Mutating a minibinder against a Pseudomonas DUF5064 protein

Our target is a DUF5064 domain-containing protein from Pseudomonas: MFKPGHLHRTTPANMPHLPKFDIDVFYEVRRDAAEGMLMHFKVTGTIEGREFCEEFDMHRDTAFNFASLITKAVTKHGLSPNASPIMRGHAEYDAMFKDIREQLGAQPGEPVDFDHLDKDGL

Our starting minibinder is: LSEDQKWALYNRIQYMGKANLKDPKKQKEADSYRQQLIDAIKKGESLETLKSINQKYKDAIQN

Here is the predicted structure of the unmutated complex.
């Protein structure tokens, strides 16, 4: 389920062999005096009954790689990368990308800024 | 470029989408450079090459 600023994912009913998860992803724009415009992410919920919360910021120029960081966060807490359908091929995922682009004030087709490529630990 | 950096570039290009240009010739040109940039990233071309393609893309979308 997706709403602006919030993606909610649970273990798909047709994949009962996967680990049980119930995960919320929240995101919002923040401004930092040193880094400028950032997208803040909060990934929280349960995996196999264990609660977790991960938070991270991504620079405006790298924020569209959020799926990678979310996948790393849930893998840390027991959801295998091979069995992580949380970010796969969904219309809600595309809606999330569009919402992030709009919140950052970016235009469709905005060029890459190579000077910021190494932000966020890349 | 590291594998993480290539992935980040690819995702940004892919999900930022295509520019909306009024001139069909410019639209075709911009889309061509966008694809060339994607292909160059996949091939592991130098940062200088990527920046060169990106500059051509920037020039195509300014109109």
């Amino acid at each position: 389920m997706f709403k602006p600023g919030h993606l909610h994912r649970t273990t798909p009913a047709n994949m009962p062999h996967l680990p049980k998860f119930d995960i919320d992803v929240f995101y919002e724009v923040r401004r930092d005096a040193a880094e400028g415009m950032l997208m803040h992410f909060k990934v929280t919920g349960t995996i196999e009954g264990r609660e977790f919360c991960e938070e991270f910021d991504m620079h405006r120029d790298t924020a569209f790689n959020f799926a990678s960081l979310i996948t790393k966060a849930v893998t840390k807490h027991g959801l295998s990368p091979n069995a992580s359908p949380i970010m796969r091929g969904h219309a809600e995922y595309d809606a999330m990308f569009k919402d992030i682009r709009e919140q950052l004030g970016a235009q469709p087709g905005e060029p890459v800024d190579f000077d910021h490529l190494d932000k966020d630990g890349l | 470029l590291s594998e993480d950096q290539k992935w980040a570039l690819y995702n940004r290009i892919q999900y930022m989408g295509k520019a909306n240009l009024k001139d069909p010739k410019k639209q075709k040109e911009a889309d061509s450079y966008r694809q060339q940039l994607i292909d160059a990233i996949k091939k592991g071309e130098s940062l200088e090459t990527l920046k060169s393609i990106n500059q051509k893309y920037k020039d195509a979308i300014q109109n």

Every structure and binding outcome here is computed, and none is measured.

We begin with the starting binder as the reference and change its Gly17 to Ala, Asn20 to Ile and Asn54 to Glu. This variant likely loses on binding, by a wide margin, and has no reliable modelled position. In the reference, Gly17 hydrogen-bonds backbone to backbone with target Gly109, Asn20 grazes target Pro108, and Asn54 bonds to the target's Val112 backbone. Losing glycine's flexibility or burying a charge could each explain the loss.

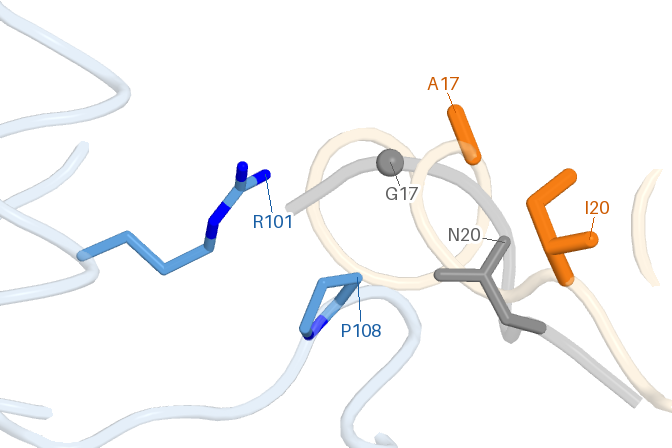
Gly17 to Ala and Asn20 to Ile, overlaid on the reference pose near target Arg101 and Pro108, with old side chains gray, new ones orange and target residues blue. Only one of the repeated predictions is pictured each time, with dashes for its possible hydrogen bonds; the text follows the consensus of the predictions, so the two can differ.

Next, Met16 to Val. This form is predicted to grip the target about as tightly, so the reference stays. Methionine reaches the target's Phe64, Arg101, Ala106 and Glu110, while the shorter valine keeps only the backbone hydrogen bond to Gly109. The long side chain seems dispensable.

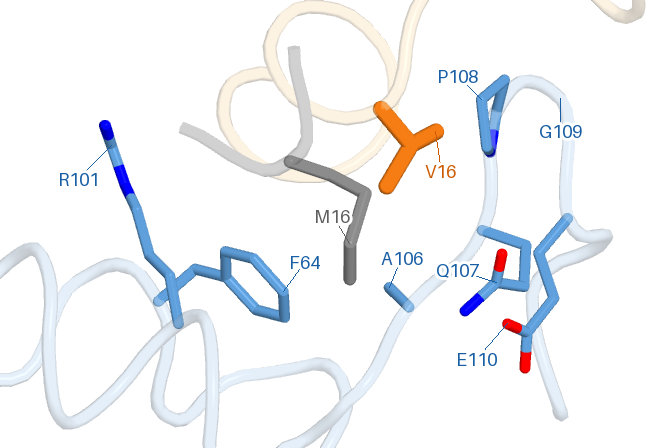
Met16 to Val, with target Phe64, Arg101, Ala106, Gly109 and Glu110.

Now we combine Arg12 to Phe, Gly17 to Tyr and Ala19 to Arg. The computed change in binding is a large decrease, with no dependable placement. Phenylalanine cannot reproduce Arg12's salt bridges to target Asp61 and Glu110, and both loop mutations add bulk near target Gly109. Any of these could be responsible.

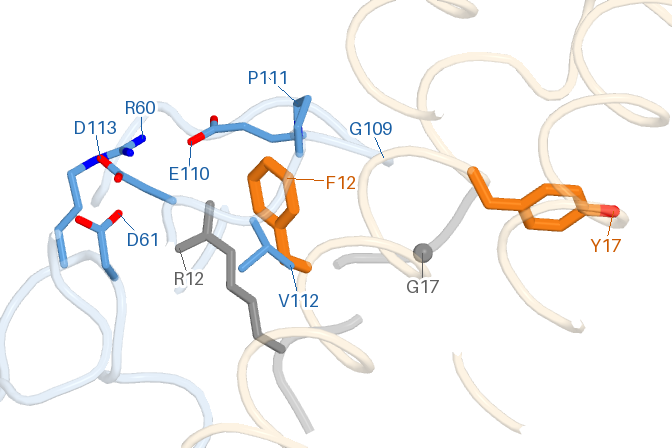
Arg12 to Phe and Gly17 to Tyr, overlaid on the reference pose near target Asp61, Gly109 and Glu110.

With Leu9 to Phe, Lys58 to Ala and Ile61 to Leu, predicted binding stays put, as does the reference. Phe9 still meets the target's Phe114 and Leu117, though no longer Val112. Both third-helix replacements keep touching target Pro111, which suggests that this contact does not need lysine's charge.

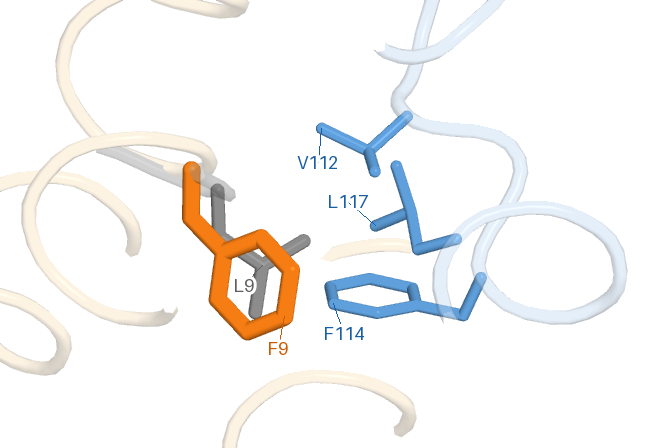
Leu9 to Phe, with target Val112, Phe114 and Leu117.

Take Ala8 to Ser, Tyr57 to Lys and Lys58 to Ile. In the prediction, this variant performs worse than the reference, and its position is uncertain. The original Tyr57 lies against target Gly109 and Pro111 and hydrogen-bonds to the Gly109 backbone. Lysine lacks that flat ring, a plausible cost, although the other mutations may contribute.

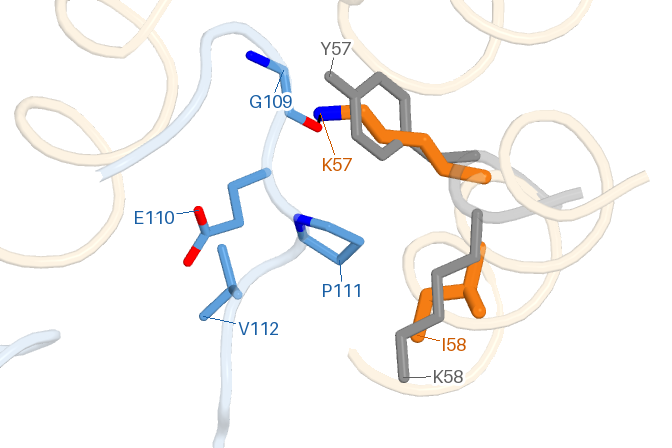
Tyr57 to Lys and Lys58 to Ile, with target Gly109 through Val112.

Ala8 to Val, Ile13 to Asp and Tyr57 to Trp together are a large predicted loss for binding. No trustworthy complex emerges, so we reason from the old contacts. Aspartate puts a charge where Ile13 meets the target's nonpolar Val112, tryptophan lacks tyrosine's hydroxyl, and valine adds bulk beside target Asn65.

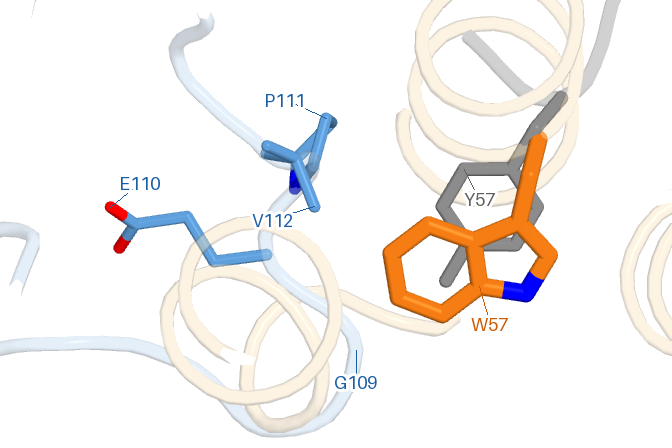
Tyr57 to Trp, overlaid on the reference pose beside target Gly109 through Val112.

Then come Ala8 to Pro, Asn11 to Thr and Leu50 to Val. The variant likely ties on binding, and we keep the reference. Pro8 stays against target Asn65 and also reaches Leu122. Position 11 trades its hydrogen bond with Asn65 for contact with target Tyr93, and Val50 still meets target Phe114. These exchanges may simply balance.

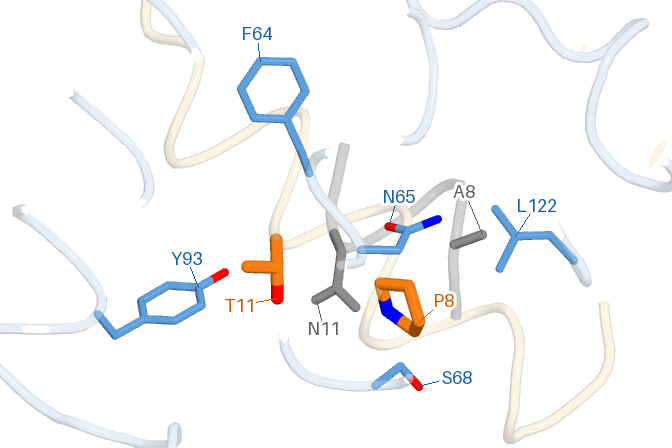
Ala8 to Pro and Asn11 to Thr, with target Asn65, Tyr93 and Leu122.

Now Arg12 to Gln. This form is predicted to grip the target far more tightly, and it becomes the reference. Arginine makes salt bridges with the target's Asp61 and Glu110, but also sits near its positively charged Arg60. Glutamine gives up the salt bridges, hydrogen-bonds to the backbones of target Asp61 and Asp113, and rests against Val112. Elsewhere, binder Gln5 gains a bond to the target's Leu117 backbone.

Because this mutation comes alone, we can credit it. The likely lesson is that a neutral amide, able to donate and accept hydrogen bonds, suits this spot better than a long cation with a like charge nearby.

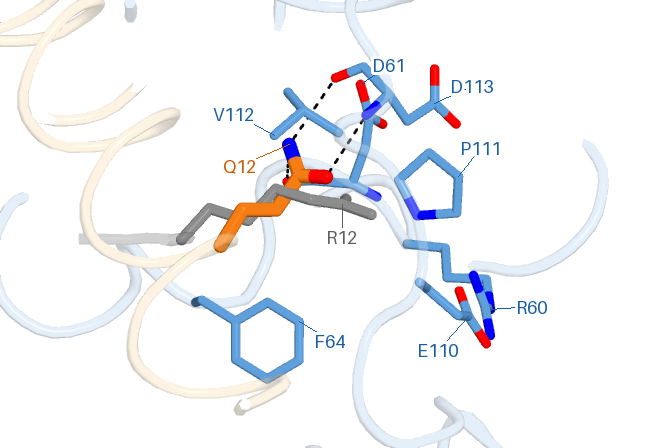
Arg12 to Gln, with target Arg60, Asp61, Glu110, Val112 and Asp113.

On that background we try Asp4 to Thr and Met16 to Leu. The computed binding is essentially unchanged, and neither is kept. Position 4 swaps a salt bridge with target Lys72 for contact with Leu122. Leu16 loses target Ala106 but holds Phe64, Glu110 and the Gly109 backbone bond. Again, methionine looks replaceable.

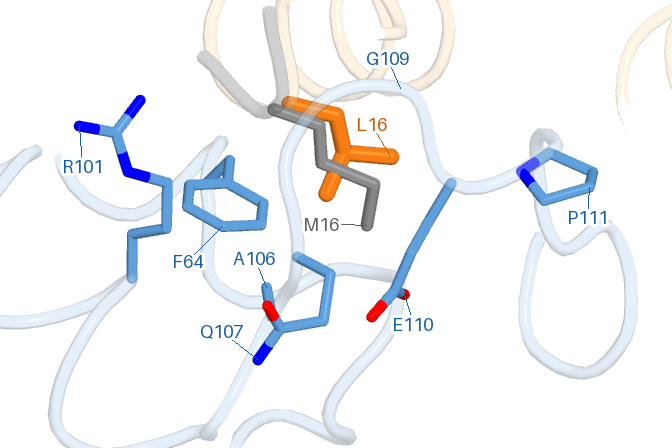
Met16 to Leu, with target Phe64, Ala106, Gly109 and Glu110.

For Gly17 to His with Asn54 to Trp, predicted binding goes down sharply, leaving no reliable arrangement. Asn54 fits against the target's Val112 and Phe114 while bonding to the Val112 backbone, and tryptophan may be too large there. Histidine may equally disturb the binder's loop beside target Gly109.

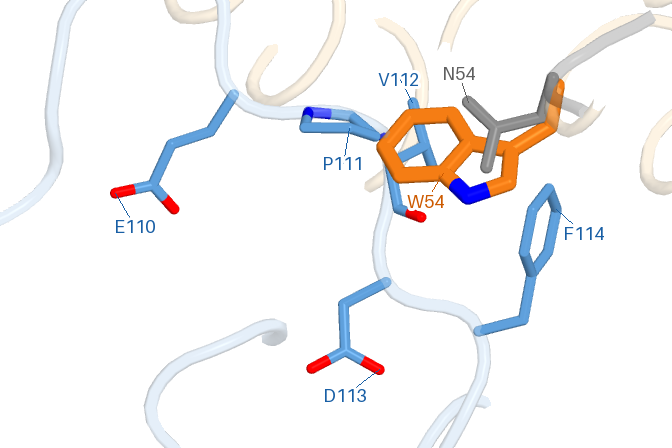
Asn54 to Trp, overlaid on the reference pose beside target Val112 and Phe114.

Next we pair Leu9 to Phe with Lys58 to Arg. This variant performs far worse than the reference in the prediction. Yet Phe9 adds contact with target Val112, and Arg58 adds a bond to its backbone. Elsewhere, binder Gln5 loses its bond to target Leu117, Ala8 leaves target Leu122, and Leu37 leaves Val112. The helices may be shifting, but Phe9 appeared in an earlier tie, so we cannot simply blame its size.

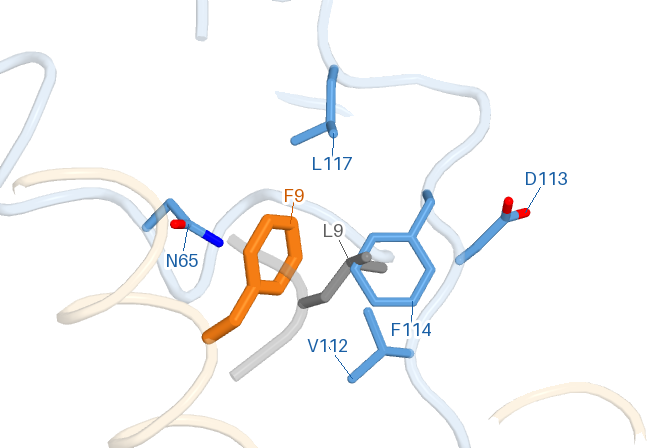
Leu9 to Phe, with target Val112, Phe114 and Leu117.

Asn11 to Gln, Met16 to Val and Ala19 to Pro together are a predicted gain for binding, and we carry them all forward. Gln11 stays against target Phe64 but drops the hydrogen bond to Asn65. Val16 keeps the bond to target Gly109, and Pro19 settles against Gly109 where alanine only grazed it. Binder Asp4 also gains bonds to target Asn65 and Ser68. Proline may steady the loop, but its share is not isolated, and Val16 alone only tied on the starting binder.

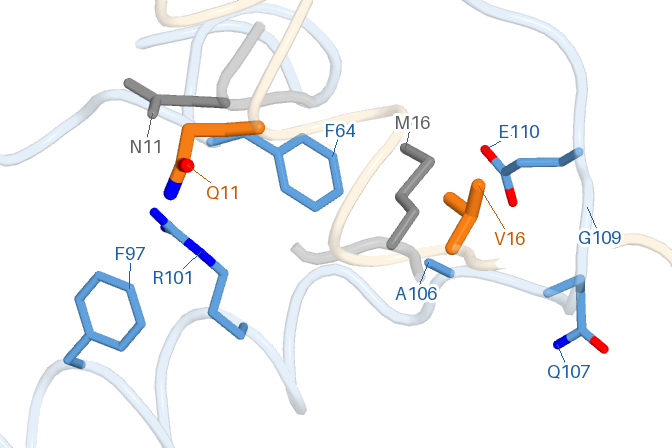
Met16 to Val and Asn11 to Gln, with target Phe64, Gly109 and Glu110.

Now Ala8 to Ile, Leu9 to Ile and Gln11 to Phe. Against the new reference, this likely loses heavily on binding. Each new side chain touches more of the target: Ile8 adds Thr62, Leu117 and Leu122, Ile9 adds Val112, and Phe11 adds Asn65 and Phe97. Meanwhile, the binder's Asp4, Gln5 and Trp7 give up contacts. Perhaps the added bulk lifts the start of the first helix away.

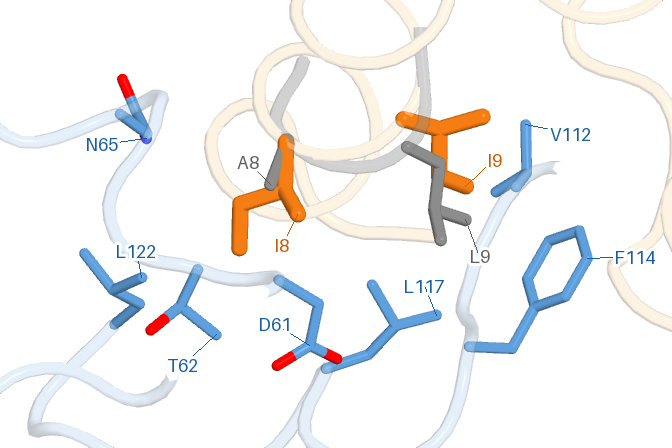
Ala8 to Ile and Leu9 to Ile, with target Thr62, Asn65, Val112, Leu117 and Leu122.

With Trp7 to Tyr and Ala30 to Val, the binder is predicted to grip more tightly, and this becomes the reference. Tryptophan leans on target Asn65, whereas tyrosine only brushes Asn65 and Ser68. Position 30 has no lasting target contact either way. Binder Ala8, Gln12 and Val16 regain target Leu122, Val112 and Phe64 respectively, while Asp4 loses its bonds to Asn65 and Ser68. The helix may sit better, but the contacts do not clearly explain the gain.

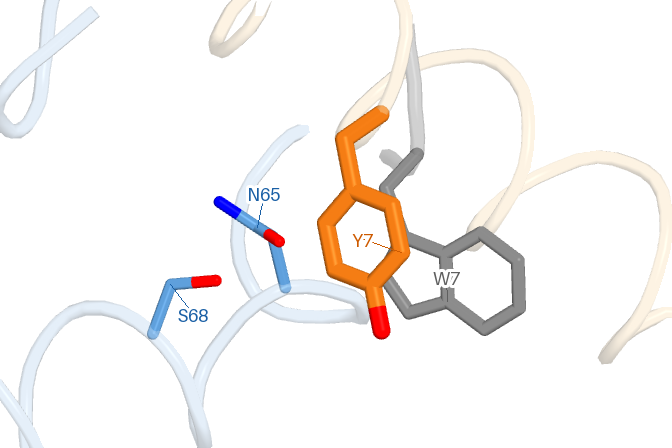
Trp7 to Tyr, with target Asn65 and Ser68.

Consider Asp4 to Leu, Lys51 to Tyr and Lys58 to Met. The computed change in binding is a steep decrease, with no dependable placement. Leucine cannot form Asp4's salt bridge to target Lys72, though an earlier variant tied without it. The lysines lie against target Phe114 and Pro111, and reshaping those contacts may matter too.

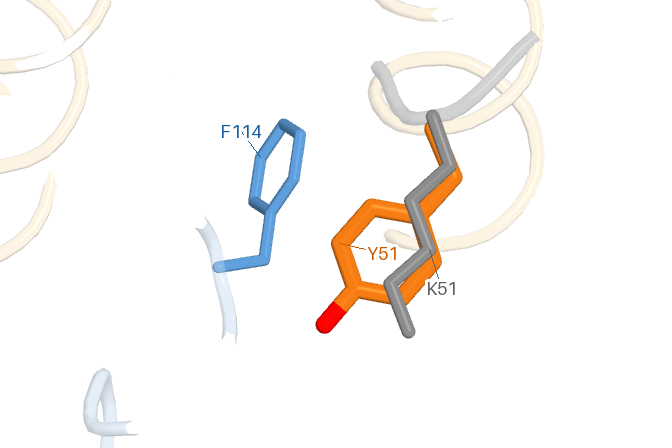
Lys51 to Tyr, overlaid on the reference pose beside target Phe114.

For Asn54 to Asp with Tyr57 to Trp, predicted binding falls a long way, and the complex is uncertain. The original residues bond to the target backbone at Val112 and Gly109. Aspartate matches asparagine's size but is charged and cannot donate a side-chain hydrogen bond, while tryptophan moves the donor onto a larger ring. Either could spoil the fit.

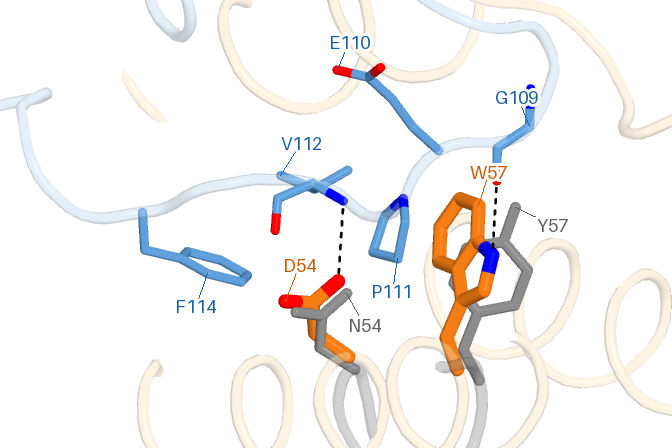
Asn54 to Asp and Tyr57 to Trp, with target Gly109, Pro111, Val112 and Phe114.

We turn to Ala8 to Asn, Leu9 to Pro and Leu37 to Gln. The variant is predicted to perform far worse than the reference and cannot be placed reliably. Proline may distort the first helix where Leu9 meets target Phe114 and Leu117. The other mutations put polar groups where Ala8 touches target Leu122 and Leu37 touches target Val112.

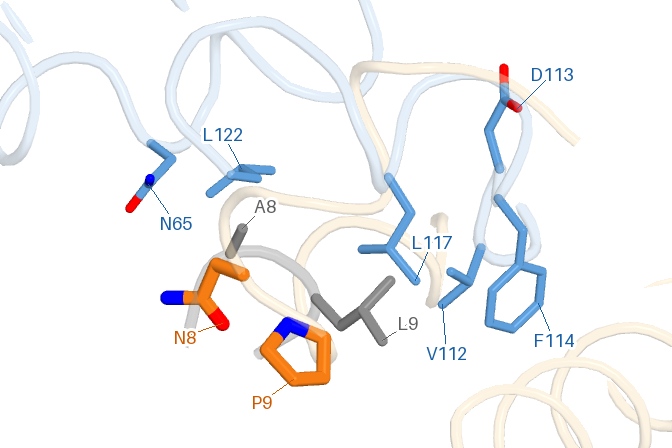
Leu9 to Pro and Ala8 to Asn, overlaid on the reference pose near target Asn65, Phe114, Leu117 and Leu122.

Our best design therefore carries Trp7 to Tyr, Asn11 to Gln, Arg12 to Gln, Met16 to Val, Ala19 to Pro and Ala30 to Val. It has a confidently modelled interface and is predicted to bind far better than the start.

Its sequence is: LSEDQKYALYQQIQYVGKPNLKDPKKQKEVDSYRQQLIDAIKKGESLETLKSINQKYKDAIQN

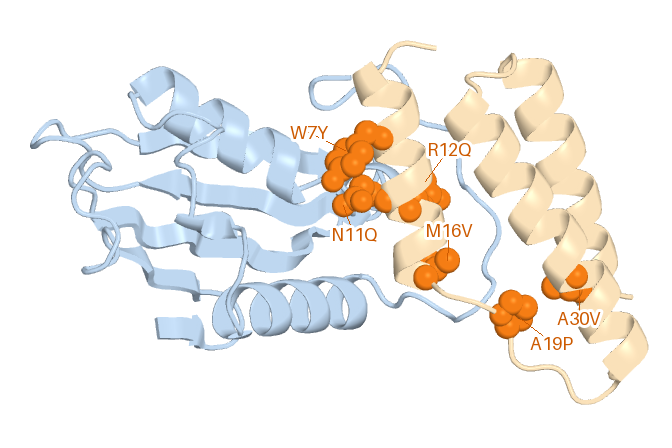
The final complex, with the target pale blue, the binder pale orange and the side chains that differ from the start as orange spheres.

So what does this target want? The predictions favor a binder that hydrogen-bonds to its backbone, especially along the loop from Gly109 to Leu117. The clearest preference is glutamine over arginine at binder position 12, linking target Asp61 and Asp113. They also favor keeping the binder's flexible Gly17, amide-bearing Asn54 and aromatic Tyr57. Every variant replacing one of these loses predicted binding, though always in company with other mutations.

Around those bonds, the favored design covers the target's Val112, Phe114 and Leu117 with nonpolar binder residues: Leu9, Ile13, Leu37, Leu47 and Leu50. Its Gln5 bonds to the target's Leu117 backbone, and its Tyr15 meets target Phe97 and Arg101. Binder position 16 accepts methionine, leucine or valine, while a compact residue at 8 and proline at 19 fit well.

The predictions caution against charge or extra bulk at binder position 54, polar replacements for the residues covering target Val112, and crowding the first helix. Here, neither a salt bridge nor an added contact guarantees better predicted binding.